# Side-chain swaps in a minibinder against a Sulfoacidibacillus transcriptional repressor

The target is a transcriptional repressor from Sulfoacidibacillus, possibly a single domain of the full protein. The binding site spans helices and adjoining loops in the N-terminal part of the chain. All structures and outcomes described here are computed, and none is measured.

Target sequence: MDHWDAMEVLKDVNLRATPQRIAVLNVLKMLGQAHPTAEEIYVALKQEFPAISFATVYNTLKSFLDAGLLHELRFGDKASRYDLNTQAHHHLLCEVCGDLIDIYLPEVDVAQVLREHEFAMSGYHVEIRGVCKTCREHTLHKADTHL

Starting binder, 77 residues: RRRRVRAYALRFPKRDGSYYYPLMFADEDDEVIAMRTYDDEGAFLRAYDAVITRWAGLDGLISADEIDALFDEVARQ

The site combines nonpolar target residues, including Met7, Pro19, Ile22, Val27, Met30, Leu45 and Phe49, with polar Arg16, Asn26 and Glu48. The binder covers it with strands and loops. Each mutant is compared with the parent, meaning the best design at that point.

## Lys14Thr + Ala26Gln

Once Lys14Thr + Ala26Gln is introduced, the binder is predicted to become much weaker. In the parent, Lys14 on strand 2 lies against target Met30, and Ala26 on strand 3 meets target Pro19. The mutant cannot be placed reliably on the target. Threonine may be too short to reach the methionine, or glutamine too large and polar beside the proline, but the pair does not separate these possibilities. Both swaps are dropped.

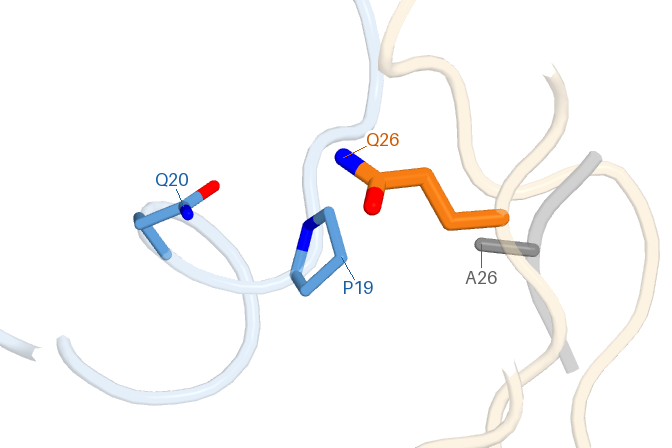
Ala26Gln near target Pro19 and Gln20, with the old side chain in gray, the new one in orange and target residues in blue. Dashes in these pictures mark polar contacts in a single prediction; the text goes by what most predictions agree on, which may be fewer bonds.

## Val51Leu

With Val51Leu made, the binder is expected to hold the target about as tightly as the parent does. Position 51 lies in the binder's first helix, where neither side chain keeps contact with the target, which probably explains the tolerance. The parent stands.

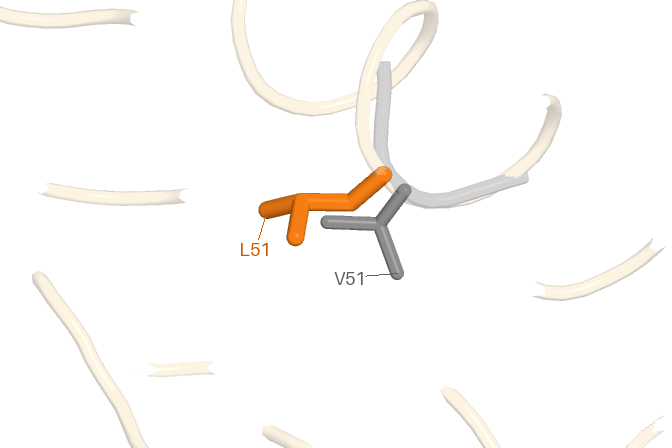
Val51Leu, with no target residue near enough to be drawn.

## Ile33Val

Ile33Val probably makes no difference to predicted binding. Neither residue at this strand 4 position engages the target consistently. Binder Asp30 loses its contact with target Pro19 at no apparent cost. Ile33 stays.

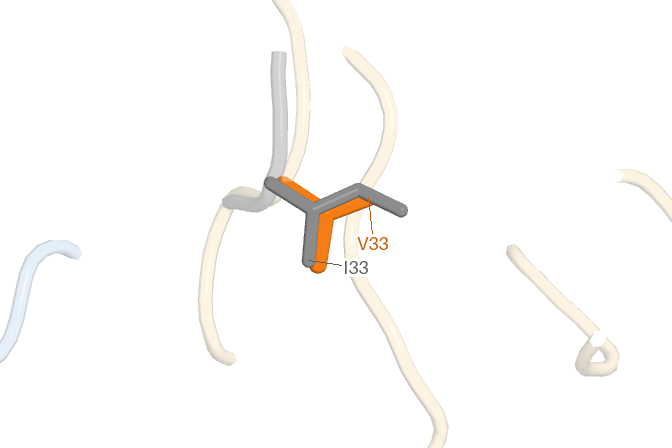
Ile33Val, with no target residue within drawing range.

## Lys14Arg + Met24Trp

With Lys14Arg + Met24Trp in place, the binder underperforms the parent in the prediction. The parent's Lys14 touches target Met30, while its Met24, on strand 3, rests on target Pro19 and Ile22. The mutant has no dependable binding mode. Arginine preserves length and charge fairly well, so the bulky tryptophan is the likelier cause, though this mutant cannot establish that. Neither swap is kept.

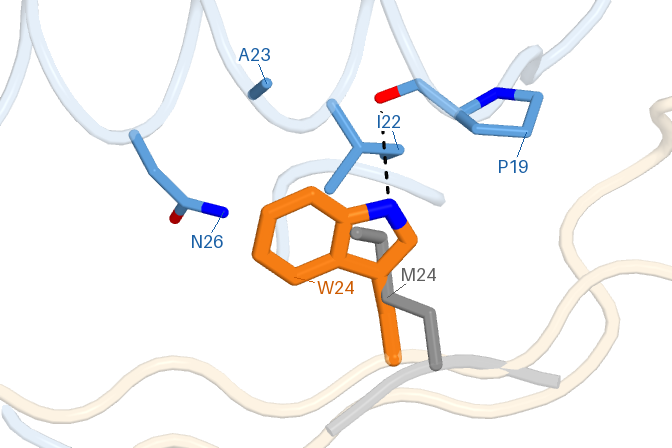
Met24Trp beside target Pro19, Ile22, Ala23 and Asn26.

## Leu10Gln + Met35Leu

Leu10Gln + Met35Leu likely gives a far poorer binder, and its modelled position on the target is uncertain. In the parent, loop residue Leu10 covers target Glu48 and Phe49, and Met35 on strand 4 touches target Met7 and Ile22. Glutamine brings a polar amide to an aromatic surface, while leucine is shorter and more branched than methionine. Either could be responsible, and both are discarded.

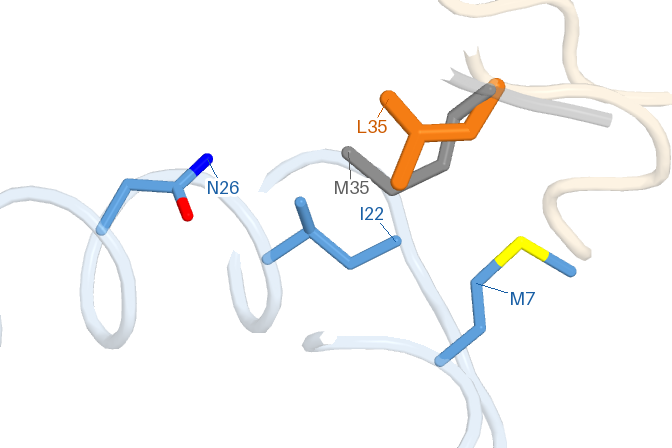
Met35Leu near target Met7, Ile22 and Asn26.

## Leu10Pro + Pro13Glu

Once Leu10Pro + Pro13Glu is introduced, the modelled binder becomes tighter. Pro10 keeps the leucine's contacts with target Glu48 and Phe49, while position 13, on strand 2, stays clear of the target. Binder Arg11 gains a backbone hydrogen bond to target Glu48, although binder Ala26 loses touch with target Pro19 and binder Val32 with target Thr18.

Proline restricts the backbone and lacks an amide hydrogen, so adding one to a loop and removing one from a strand may settle this segment. Neither swap can be credited alone. The mutant becomes the parent.

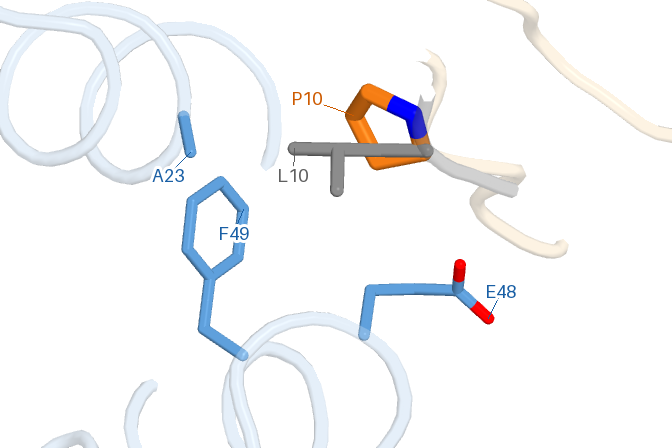
Leu10Pro beside target Ala23, Glu48 and Phe49.

## Pro10Leu + Arg15Thr

With Pro10Leu + Arg15Thr made, the predicted grip is about the same as the parent's. Leucine again covers target Glu48 and Phe49. In a binder loop, Arg15 only grazes target Met30, Leu31, Gln33 and Ala34, and threonine brushes just Met30 and Leu31. Binder Ala26 regains target Pro19, and the backbone hydrogen bond from binder Arg11 disappears. This suggests that neither that bond nor Pro10 is essential. The parent is retained.

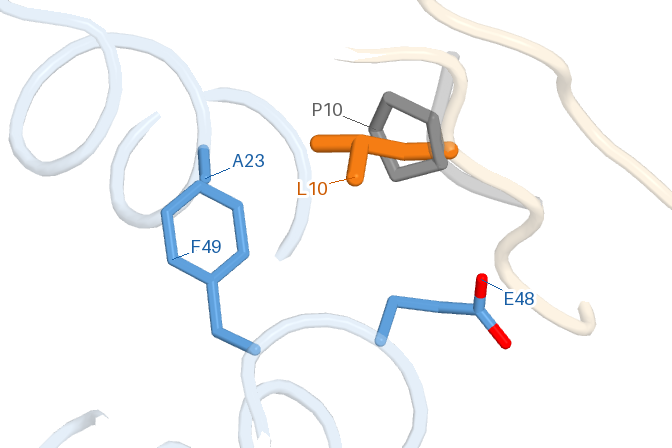
Pro10Leu beside target Ala23, Glu48 and Phe49.

## Met24Trp

Met24Trp alone severely impairs predicted binding. The methionine's fit against target Pro19 and Ile22 gives way to a complex with no trustworthy arrangement. A rigid indole probably cannot occupy the space that suits a slender, flexible chain, which would also explain the loss with Lys14Arg + Met24Trp. Met24 stays.

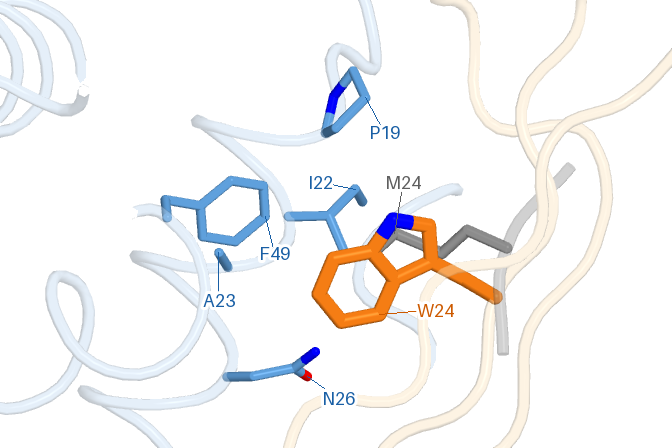
Met24Trp among target Pro19, Ile22, Ala23, Asn26 and Phe49.

## Tyr8Ile

With Tyr8Ile in place, the binder falls below the parent in computed binding. Both side chains reach target Pro19 from strand 1, but binder Met24 loses its own contact with that proline. Isoleucine's particular shape may disturb the shared fit, an inference that does not extend to every aliphatic residue. The swap is dropped.

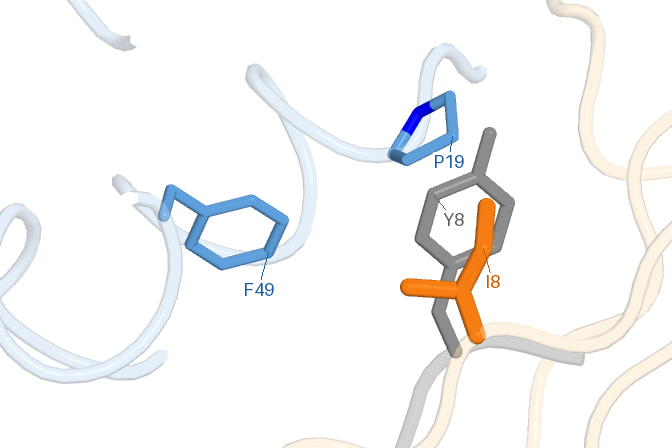
Tyr8Ile next to target Pro19 and Phe49.

## Tyr8Asp

Tyr8Asp is predicted to be a far poorer binder than the parent. Tyrosine lies against target Pro19, whereas the aspartate mutant finds no convincing placement. A carboxylate is costly to strip of water, and this nonpolar patch probably offers nothing in return. Tyr8 is retained.

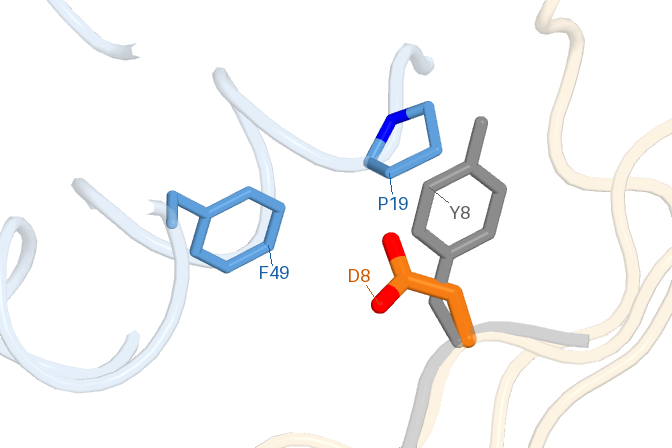
Tyr8Asp laid onto the parent's pose, near target Pro19 and Phe49.

## Pro10Val + Glu31Ile

Once Pro10Val + Glu31Ile is introduced, the binder is expected to become much weaker. The parent's Pro10 meets target Glu48 and Phe49, and its loop residue Glu31 lies along target Arg16. The mutant's orientation is unresolved. Isoleucine removes a negative charge beside the arginine, and valine may alter the loop at position 10, but their effects cannot be separated. Neither is kept.

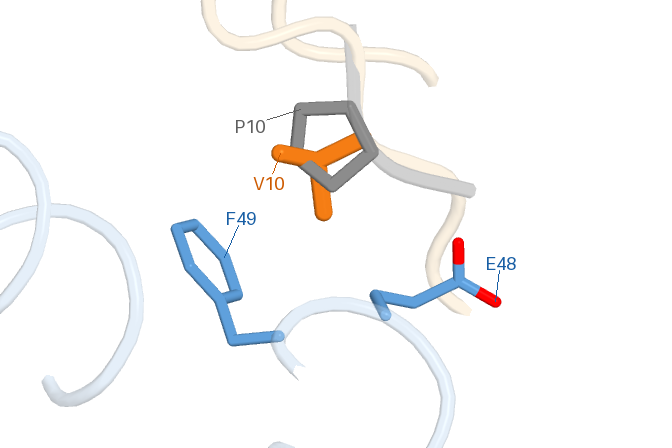
Pro10Val next to target Glu48 and Phe49.

## Glu31Pro

With Glu31Pro made, the predicted hold is far looser than the parent's. Glutamate contacts target Arg16, while the proline mutant yields no reliable complex. Like isoleucine, proline removes the charge. It may also distort the binder loop in which Asp29 and Val32 form backbone hydrogen bonds to target Arg16 and Ala17. Glu31 stays.

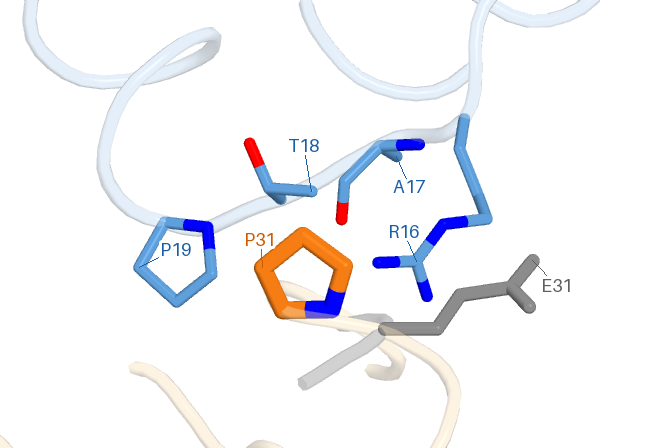
Glu31Pro laid onto the parent's pose, beside target Arg16, Ala17, Thr18 and Pro19.

## Met35Tyr

Met35Tyr improves predicted binding. Tyrosine keeps the methionine's contacts with target Met7 and Ile22, extends to target Asp5 and Ala6, and forms a hydrogen bond to target Asn26. Binder Phe12 takes over target Met30 from binder Lys14, and binder Val32 regains target Thr18. The position appears to have room for a ring that covers more surface and ends in a polar group. This mutant is the new parent.

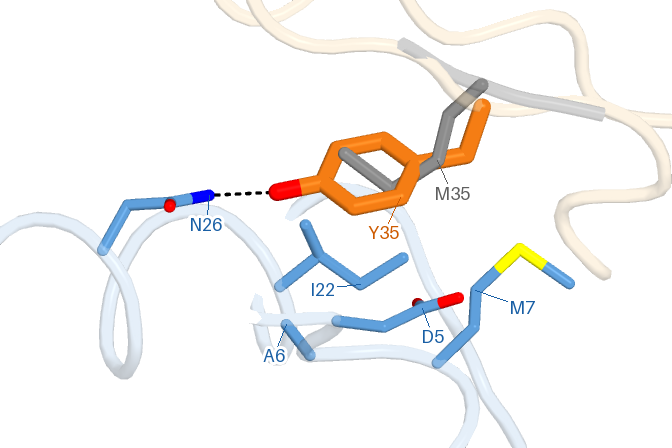
Met35Tyr among target Asp5, Ala6, Met7, Ile22 and Asn26.

## Thr37Ala

With Thr37Ala in place, the binder outperforms the parent in the prediction. Neither residue at this strand 4 position makes lasting contact with the target, so the contacts do not explain the gain. The swap is carried forward.

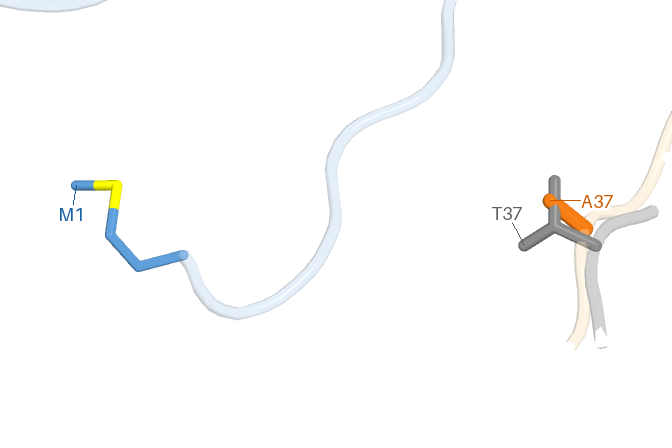
Thr37Ala with target Met1 nearby.

## Tyr8Val + Pro22Leu

Tyr8Val + Pro22Leu likely makes a better binder than the parent, according to the model. Valine preserves the contacts that Tyr8 has in this parent, with target Pro19 and Phe49. On strand 3, Pro22 only skims target Asn26, whereas leucine settles against target Ala23 and Asn26.

Elsewhere, binder Tyr20 gains a hydrogen bond to target Asn26, and binder Glu31 turns its contact with target Arg16 into a salt bridge. Binder Phe12 trades target Ala23 for Ala44, and binder Tyr35 releases target Asp5.

Leucine may fill a gap and regularize the strand. Since isoleucine at position 8 is unfavorable, valine could be a better fit or merely tolerated, and the credit cannot be divided. Both swaps enter the parent.

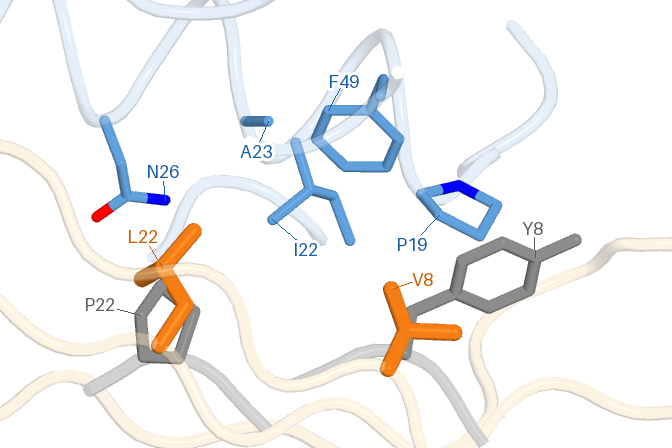
Tyr8Val + Pro22Leu facing target Pro19, Ile22, Ala23, Asn26 and Phe49.

## Gly42Ala + Ile62Met

Once Gly42Ala + Ile62Met is introduced, the modelled binder is neither tighter nor weaker. Position 42, in the first helix, and position 62, in a loop, remain outside the interface, consistent with the lack of effect. The parent is unchanged.

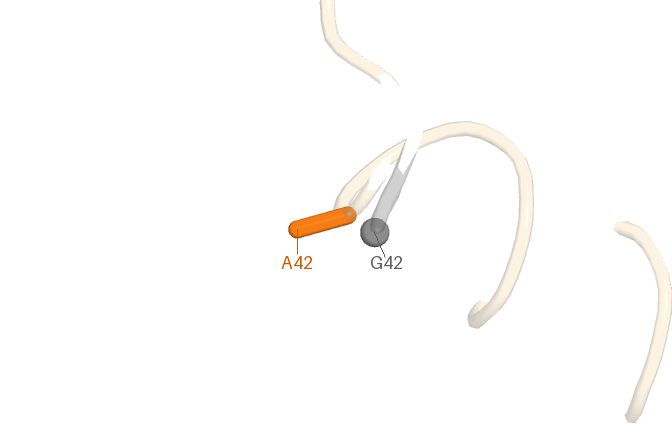
Gly42Ala, with no target residue close enough to appear.

## Lys14Arg

With Lys14Arg alone, the binder is expected to grip about as tightly as the parent. Both residues lie against target Met30, probably through their long aliphatic stems. This supports tryptophan as the cause of the loss with Lys14Arg + Met24Trp. Lys14 stays.

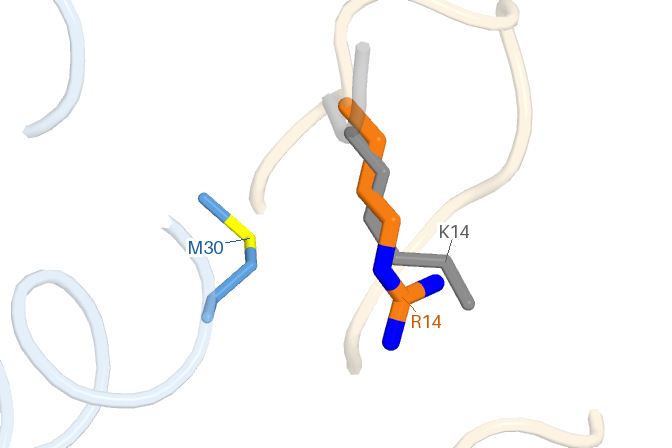
Lys14Arg against target Met30.

## The resulting design

The best design carries Tyr8Val + Leu10Pro + Pro13Glu + Pro22Leu + Met35Tyr + Thr37Ala. It is predicted to bind far better than the starting binder, and its interface is modelled with confidence.

Final sequence: RRRRVRAVAPRFEKRDGSYYYLLMFADEDDEVIAYRAYDDEGAFLRAYDAVITRWAGLDGLISADEIDALFDEVARQ

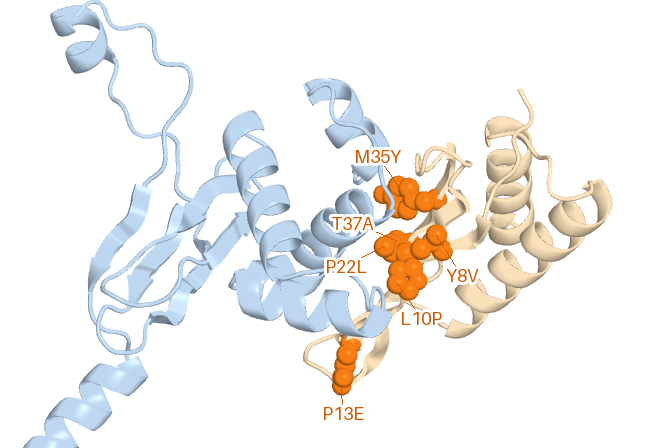
The whole final complex, with the target in pale blue, the binder in pale orange and side chains that differ from the start as orange spheres.

## What the target wants from a binder

The predictions favor close nonpolar coverage of target Pro19, Ile22 and Phe49, supplied by binder Val8, Met24 and Val32. Position 24 suits flexible methionine. Position 8 accepts tyrosine, or valine alongside Leu22, which covers target Ala23 and Asn26. Position 10 takes proline or leucine against target Glu48 and Phe49. Binder Phe12, never varied, spans target Val27, Met30, Ala44, Leu45 and Glu48, and position 14 accepts lysine or arginine over Met30.

The models also favor polar partners around this patch. Binder Tyr35 covers target Met7 and Ile22 and, in the final complex, hydrogen-bonds to the backbone of target Ala6. Binder Tyr20 bonds to target Asn26. The binder loop from Asp29 to Val32 pairs its backbone with target Arg16 and Ala17, with acidic Glu31 facing the arginine. Alanine at position 37 is preferred for reasons the contacts do not reveal.

The predictions argue against tryptophan at position 24, aspartate or isoleucine at position 8, and proline at position 31. Lys14Thr + Ala26Gln, Leu10Gln + Met35Leu and Pro10Val + Glu31Ile are disfavored as pairs, with the individual swaps unresolved. The swaps at positions 33, 42, 51 and 62, which lack target contacts, offer no predicted gain.